# Designing a minibinder against a RelE/StbE family toxin

The target is a bacterial addiction module toxin of the RelE/StbE family, and the binder is a helical miniprotein of 69 residues.

Target sequence: MPWGVKLKTGAAKAINKLDKPVRDRIKTFLAQLAEQDNPRINGKALQGKLSAYWRYRVGDYRLICQIQDDELIVLVVELGHRKDVYRDKH

Starting binder: MSEEEIKAKVAGMNSAQLEAFMEELNDEADYYEEQKPGDEAMFSSLTLTFILARERLVEVEEEAAAAAQ

The predicted pose of the binder on its target:
């Protein structure tokens, strides 16, 4: 069953501020995730009361999503810290 | 740390402290996912803490914007 994808206001603003190639990569990831029968396979679940929350990696970015029945709700899009590994080399 | 304890901890932080805290939490969550994947409880705790810290940061920024006019 294809999943609906929704973006909370904060996540939508964060995505719109990204460079186009990064924004497109995140959108492609979310579209692919929404087409899967079980979007949980590509992420790491939180435990206990938070079992509806999932954390995903897309390049240097981290996404925190809530999965409800037939919707994937993107709550957070945030840059990961490991910049010095991929920073320009001069 | 319980949700209530996390909320109490972040309630006393300013925006700079929250941003630094969130960066640390992301780094630690990545570390546990990569190096200690069996410690799912710690991974969940770090991610919950990040969510609540981010909610507090939004509140602090809204309060500052209102004060600045």
């Amino acid at each position: 069953m294809p999943w609906g994808v929704k973006l909370k206001t904060g996540a939508a603003k964060a995505i719109n501020k990204l460079d186009k190639p990064v924004r497109d990569r995140i959108k492609t990831f979310l579209a692919q995730l929404a087409e899967q029968d079980n979007p949980r396979i590509n992420g790491k679940a939180l435990q206990g009361k938070l079992s509806a929350y999932w954390r995903y990696r897309v390049g240097d970015y981290r996404l925190i999503c809530q999965i409800q029945d037939d919707e994937l709700i993107v709550l957070v899009v945030e840059l990961g810290h490991r910049k010095d590994v991929y920073r320009d080399k001069h | 740390m319980s949700e209530e304890e996390i909320k109490a901890k972040v309630a006393g932080m300013n925006s700079a402290q929250l941003e630094a805290f969130m960066e640390e939490l992301n780094d630690e969550a990545d570390y546990y996912e990569e190096q200690k994947p069996g410690d799912e409880a710690m991974f969940s705790s770090l991610t919950l803490t990040f969510i609540l810290a981010r909610e507090r940061l939004v509140e602090v920024e809204e309060e500052a914007a209102a004060a600045a006019q």

The site spans the target's strands and neighboring loops and helix. It includes basic residues (R55, R57, R62), a hydrophobic patch (L46, L50, Y53, I64) and the acidic E78. At the start, binder helix 2 faces the arginines, while helix 3 crosses the patch and reaches E78.

All structures and outcomes here are model predictions rather than experimental findings. Each mutant is compared with the parent sequence, meaning the best design so far.

## 1. A29L

Is A29L predicted to weaken or strengthen the binder's association with the target?

Result: Strengthen it, and this mutant becomes the parent sequence. In helix 2, alanine only grazes target R55, and leucine only grazes target R62. Elsewhere, binder N26 and D30 gain hydrogen bonds to the backbone of target H81 and K83, and binder E34 gains a salt bridge to target R82, while links from binder E33 to target R55 and binder A41 to target Q47 disappear. The benefit may be indirect, arising from how the helix sits.

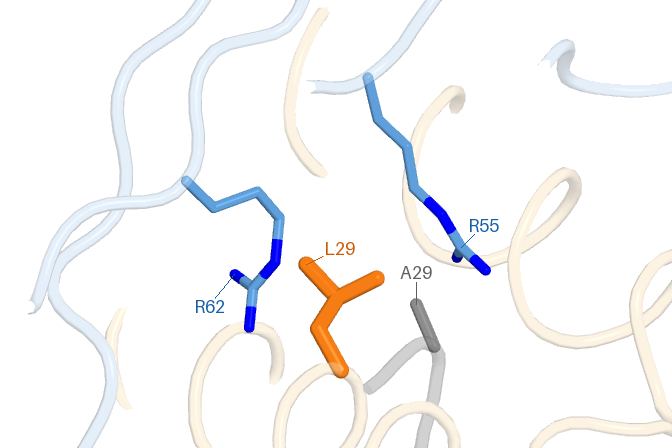
A29L beside target R55 and R62, with the old side chain gray, the new one orange and target residues blue. Each close-up shows one of several predicted models, with close polar atoms joined by dashes; the text counts only contacts that most of the models share.

## 2. E40T

Briefly: E40T and predicted binding?

Result: No appreciable effect, so the parent sequence stays. This helix 3 glutamate forms a salt bridge with target K44 and a hydrogen bond with target Q47. Threonine loses both but still rests against Q47, and binder E33 regains its bridge to target R55, possibly compensating.

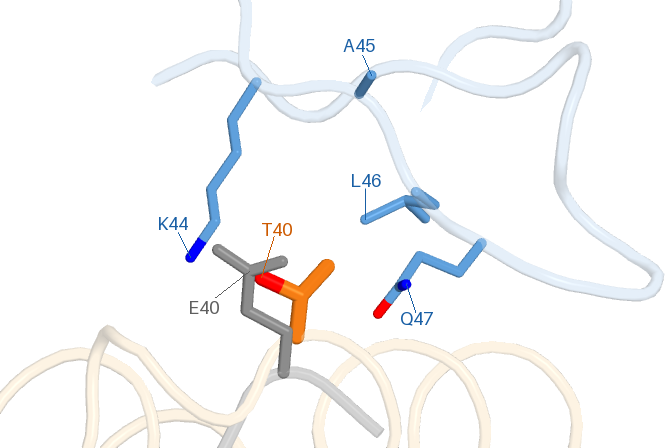
E40T with target K44, A45, L46 and Q47.

## 3. F50R

Does F50R make the modelled association less stable?

Result: No, it becomes more stable, and F50R is carried forward. Phenylalanine in helix 3 lies against target E78 without complementing its charge. Arginine keeps that contact, adds a salt bridge and donates a hydrogen bond to the backbone of target L79. This polar match plausibly explains the gain.

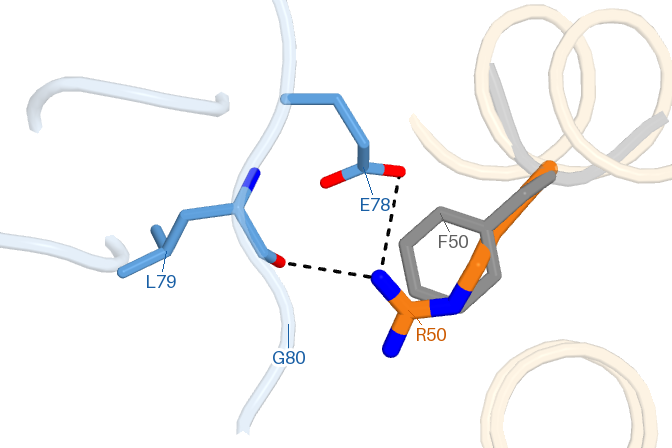
F50R with target E78, L79 and G80.

## 4. E33R/E55Y

Is E33R/E55Y expected to weaken or strengthen the association?

Result: Weaken it greatly. In the parent sequence, E33 in helix 2 pairs with target R62 and R82, and E55 in helix 3 with target K8. The mutant cannot be placed reliably, so its contacts are unknown. Arginine facing arginines suggests repulsion, but this pair isolates neither replacement.

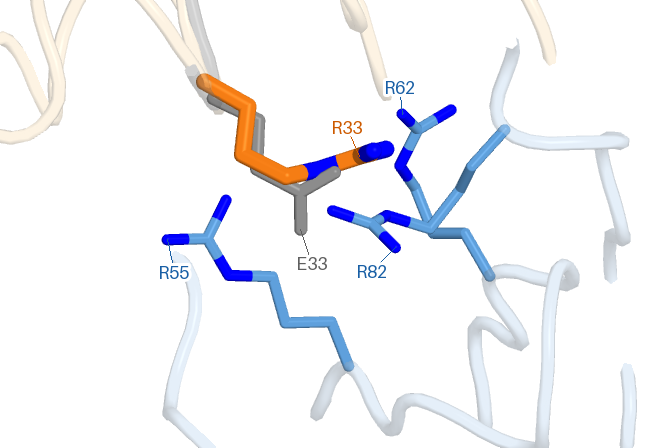
E33R, with the mutant laid onto the earlier design's pose, near target R55, R62 and R82.

## 5. R54L

Briefly: what does R54L do to computed binding?

Result: Essentially nothing, and R54 stays. Leucine preserves this helix 3 position's packing against target G10 and E78, but gives up the salt bridge to E78 and the hydrogen bond to the target's L79 backbone. Binder R50 serves the same polar partners, which may make these bonds dispensable.

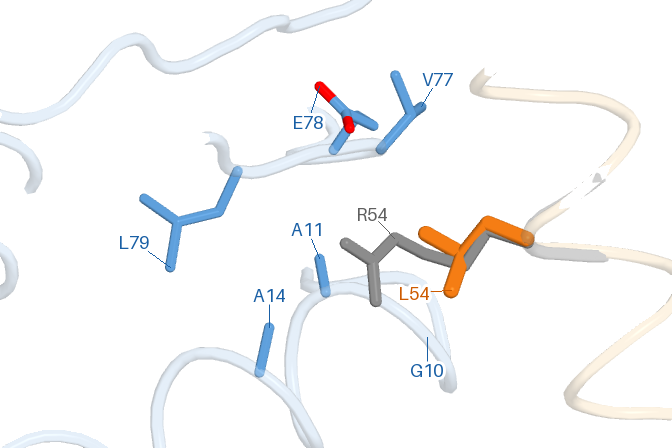
R54L with target G10, A11, A14, V77, E78 and L79.

## 6. E33V/T47F

Does E33V/T47F make the predicted complex less stable?

Result: Yes, far less stable, and no dependable binding arrangement emerges. Valine removes the charge that pairs with target R62 and R82. Phenylalanine puts a large ring where binder T47, in helix 3, nestles among target L46, L50 and I64. Lost attraction, crowding or both could be responsible.

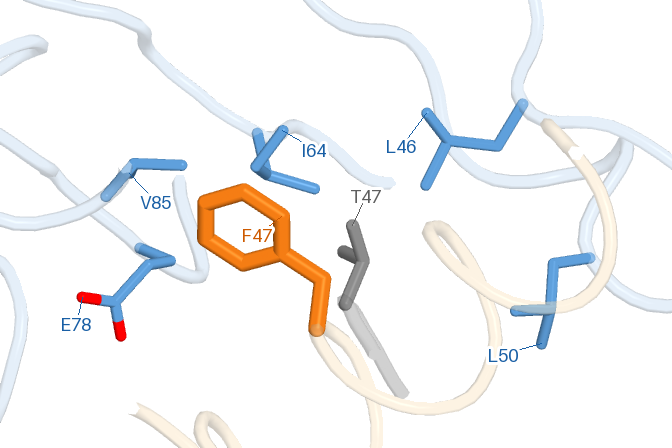
T47F with target L46, L50, I64, E78 and V85.

## 7. E55I

Does E55I weaken or strengthen the modelled association?

Result: It does neither, and E55 stays. Isoleucine trades the salt bridge with target K8 for a glancing contact, so that charge pair appears to contribute little.

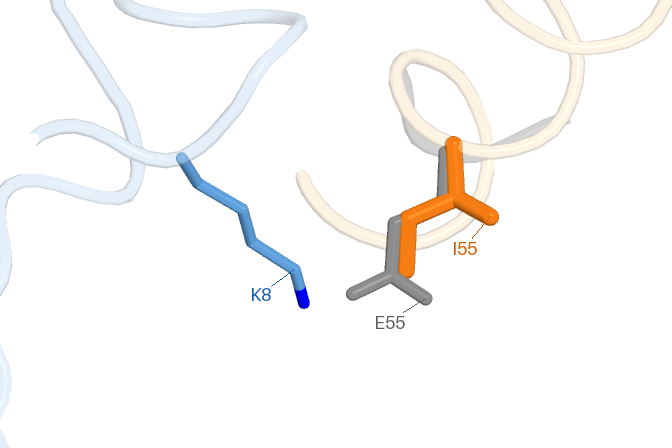
E55I with target K8.

## 8. S44E/E55T

Briefly: S44E/E55T and expected binding?

Result: The pair impairs it. In helix 3, glutamate keeps serine's hydrogen bond to the backbone of target Q47 and adds contact with target L46. Threonine scarcely reaches target K8, and binder I51 loses contact with target Y53. Since E55I shows that the K8 bridge can go, suspicion falls on the larger, charged residue at binder position 44, though it is not tested alone.

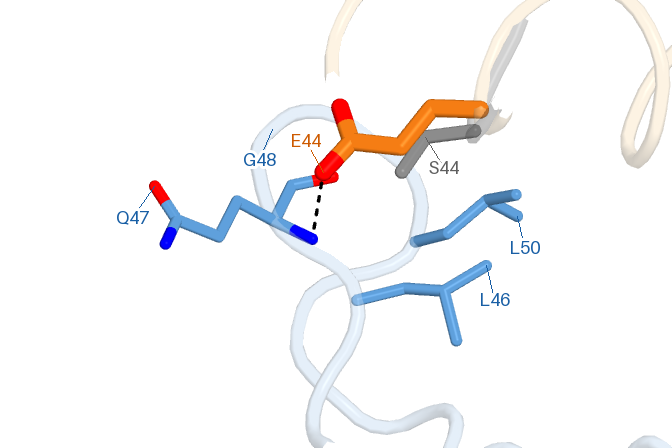
S44E with target L46, Q47, G48 and L50.

## 9. I51W

Is I51W predicted to make the association less stable?

Result: Yes, much less stable. Isoleucine and tryptophan at this helix 3 position both meet target L50, Y53, V77 and E78, so the contacts do not explain the loss. The rigid indole may fit poorly in a space suited to a smaller hydrophobic group.

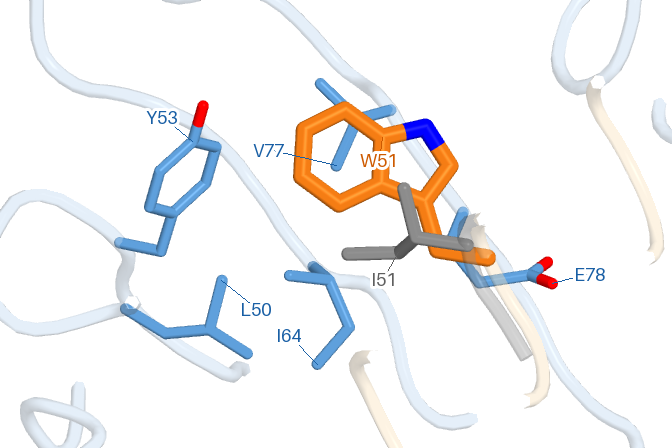
I51W with target L50, Y53, I64, V77 and E78.

## 10. A41H/R50K

Does A41H/R50K weaken or strengthen the computed association?

Result: Neither, so the parent sequence is unchanged. In helix 3, histidine merely brushes target Q47, as alanine does. Lysine lacks arginine's salt bridge but still lies along target E78 and hydrogen-bonds to the target's L79 backbone. Another long, positive side chain seems adequate here.

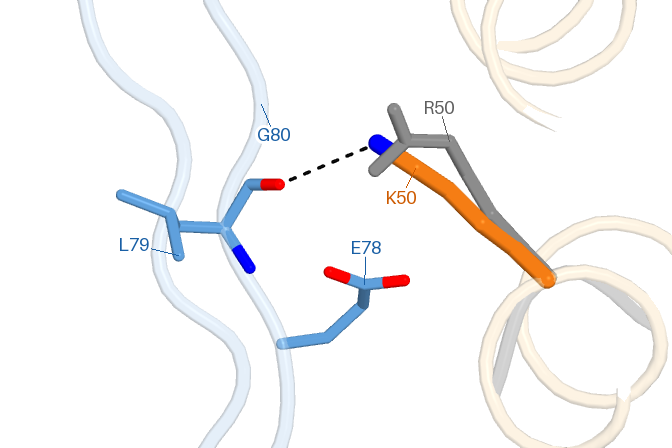
R50K with target E78, L79 and G80.

## 11. E33K

Briefly: E33K and predicted binding?

Result: It impairs binding severely, leaving no trustworthy model of the complex. Lysine reverses the charge that pairs with target R62 and R82, probably turning attraction into repulsion. This single replacement shows that binder position 33 matters on its own, consistent with the mutants carrying arginine or valine there.

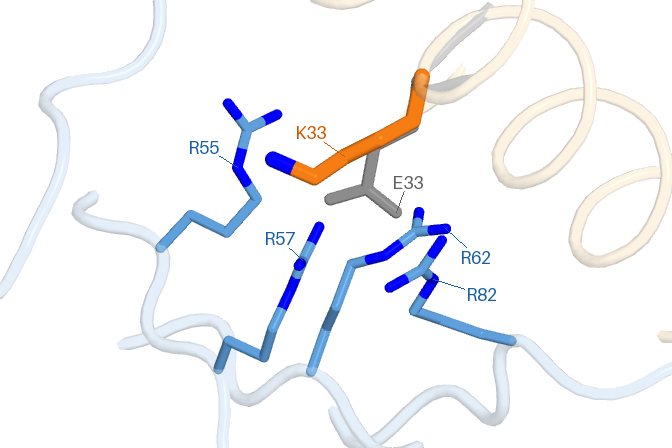
E33K with target R55, R57, R62 and R82.

## 12. M22Y

Does M22Y make the modelled association less stable?

Result: Yes, by a wide margin. Methionine in helix 2 hardly meets target E78, whereas tyrosine presses against it and forms a hydrogen bond. Binder R54 loses its bond to the target's L79 backbone, but R54L loses that harmlessly, so the contacts offer no clear explanation. The ring may crowd this region.

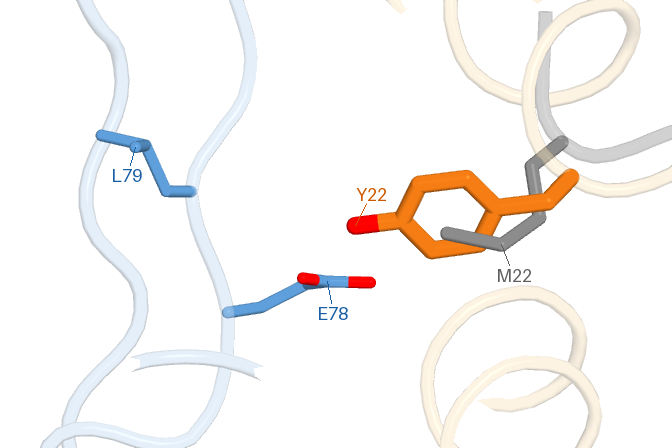
M22Y with target E78 and L79.

## 13. F43Y/S44D

Is F43Y/S44D predicted to weaken or strengthen the association?

Result: Weaken it. Binder F43, in helix 3, sits against target L46, R55 and R62; tyrosine here keeps only R55, adding a hydrogen bond to it. Aspartate retains serine's bond to the target's Q47 backbone, but its packing shifts from Q47 to L46. Binder T47 also loses touch with target L50, and binder E40 loses its bridge to target R55, suggesting a less well seated helix.

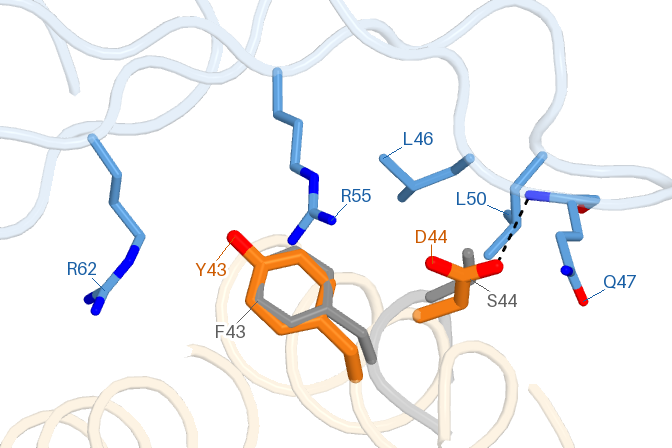
F43Y/S44D with target L46, Q47, L50, R55 and R62.

## 14. F43Y

Briefly: what does F43Y alone do to computed binding?

Result: It has no clear effect, and F43 stays. The ring still leans on target L46 and R55, and now hydrogen-bonds to target R62. This implicates S44D in the previous loss, alone or in combination with tyrosine, and echoes the mutant carrying S44E.

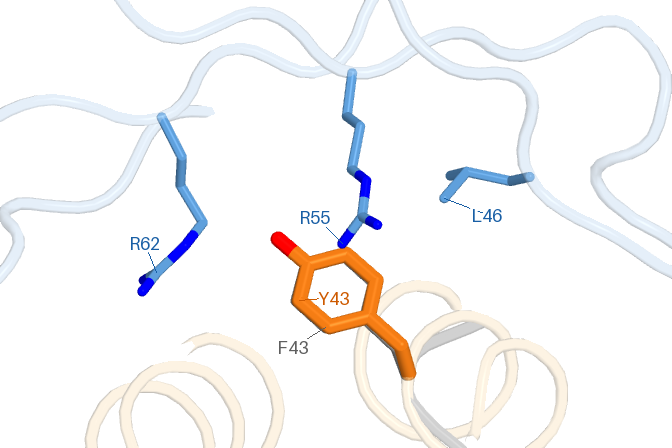
F43Y with target L46, R55 and R62.

## 15. E34D/E40T

Does E34D/E40T make the predicted complex less stable?

Result: No, it becomes more stable, and both replacements join the parent sequence. In helix 2, the shorter aspartate keeps the bridge to target R82 and contact with target Y86, but leaves target R87. Threonine gives up bridges to target K44 and R55 and settles against target L46 and Q47. Binder E3 also gains a bridge to target K49. E40T is neutral in an earlier background and E34D is untested alone, so the credit belongs to the pair.

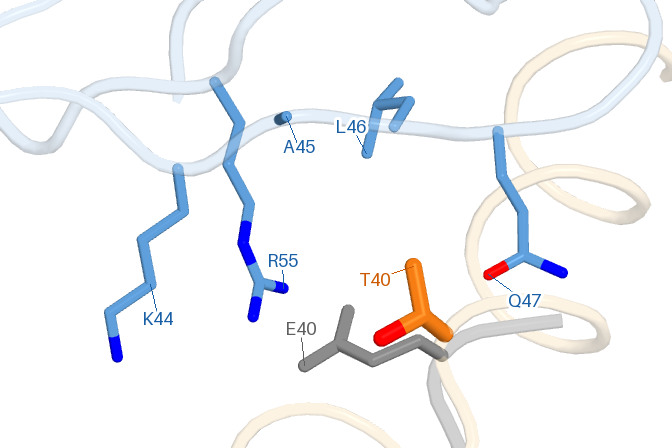
E40T with target K44, A45, L46, Q47 and R55.

## 16. D34S

Is D34S expected to weaken or strengthen the association?

Result: Neither, and D34 stays. Serine drops the salt bridge with target R82 and only skims target Y86. A negative charge therefore looks optional at binder position 34, unlike at its neighbor, position 33.

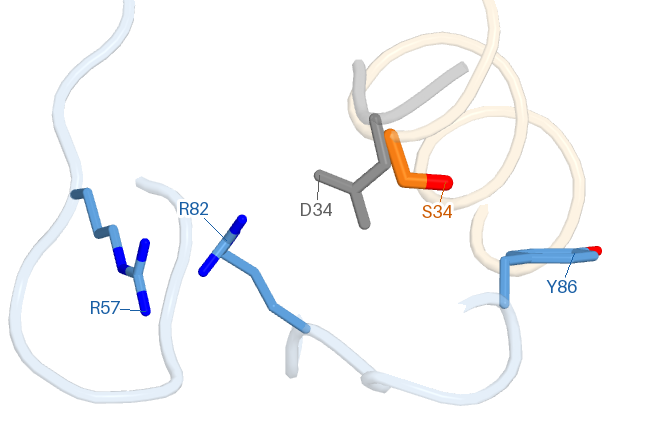
D34S with target R57, R82 and Y86.

## 17. T47Y/R50N

Briefly: T47Y/R50N and modelled binding?

Result: The pair impairs it greatly. Tyrosine keeps threonine's contacts with target L46 and I64 but exchanges target L50 for R62. Asparagine hydrogen-bonds to target E78, without arginine's salt bridge or its bond to the target's L79 backbone. Binder E33 also loses its bridge to target R82. Both tyrosine's bulk and asparagine's short, neutral side chain may contribute.

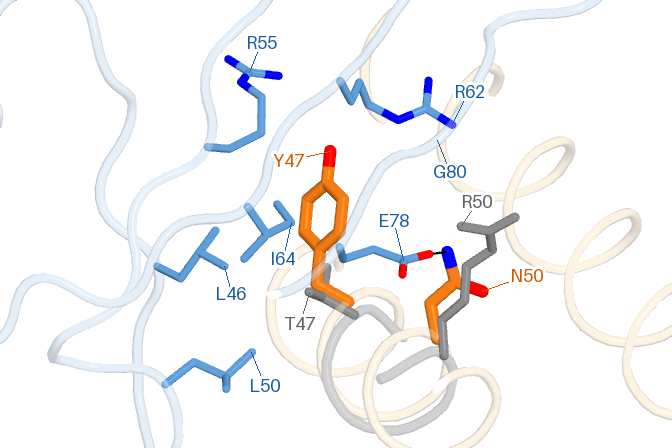
T47Y/R50N with target L46, L50, R55, R62, I64, E78 and G80.

## 18. R50Y

Does R50Y make the computed association less stable?

Result: Yes, far less stable. Tyrosine lies against target I64 and E78, but the salt bridge to E78 and the bond to the target's L79 backbone vanish. Binder N26 and D27 also switch partners. As with the original phenylalanine, an aromatic ring seems a poor substitute for a long, positive side chain.

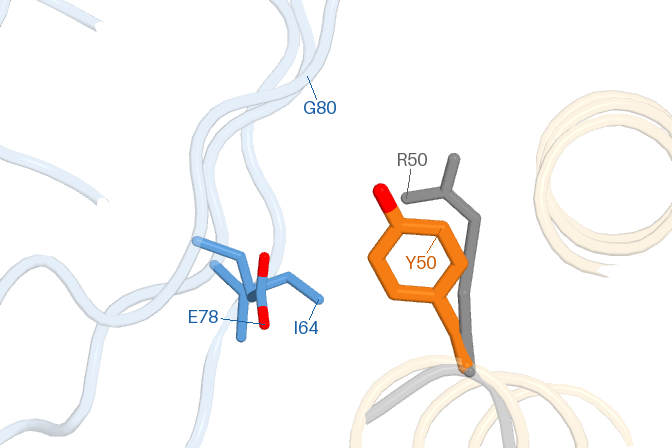
R50Y, with the old binder laid onto the new pose, near target I64, E78 and G80.

## What this target wants from a binder

The best design carries A29L/E34D/E40T/F50R and is predicted to bind far better than the start, with a confidently modelled interface.

Final binder: MSEEEIKAKVAGMNSAQLEAFMEELNDELDYYEDQKPGDTAMFSSLTLTRILARERLVEVEEEAAAAAQ

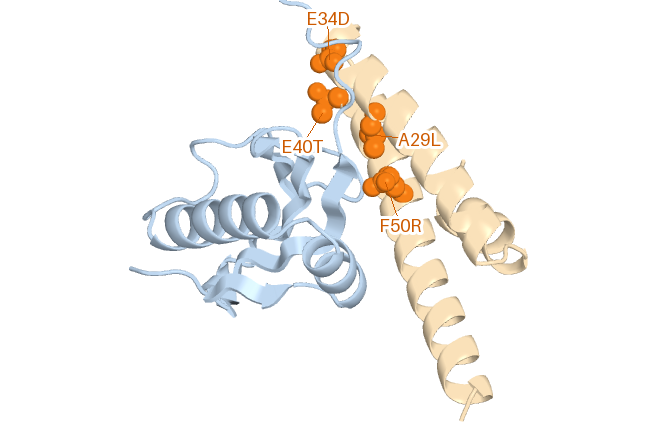
The whole final complex, with the target pale blue, the binder pale orange and side chains that differ from the start as orange spheres.

On binder helix 2, the predictions favor an acidic face. Glutamate at position 33 has the strongest support, pairing in the final model with target R55, R57, R62 and R82. Binder E23, D27 and D30 add salt bridges, though their importance is untested. Leucine is preferred to alanine at position 29, and D34 is favored together with T40 in helix 3.

On binder helix 3, the predictions favor a long, positive residue at position 50, reaching target E78 and the L79 backbone. The hydrophobic patch is best covered by an aromatic ring at binder position 43 and the compact T47 and I51, with the small, neutral S44 bonding to the target's Q47 backbone. Binder positions 34, 41, 54 and 55 tolerate some change.

The predictions argue against a positive charge at binder position 33, aromatics at 50, tryptophan at 51 and tyrosine at 22. On the less direct evidence of paired replacements, they also disfavor acids at 44 and large rings at 47.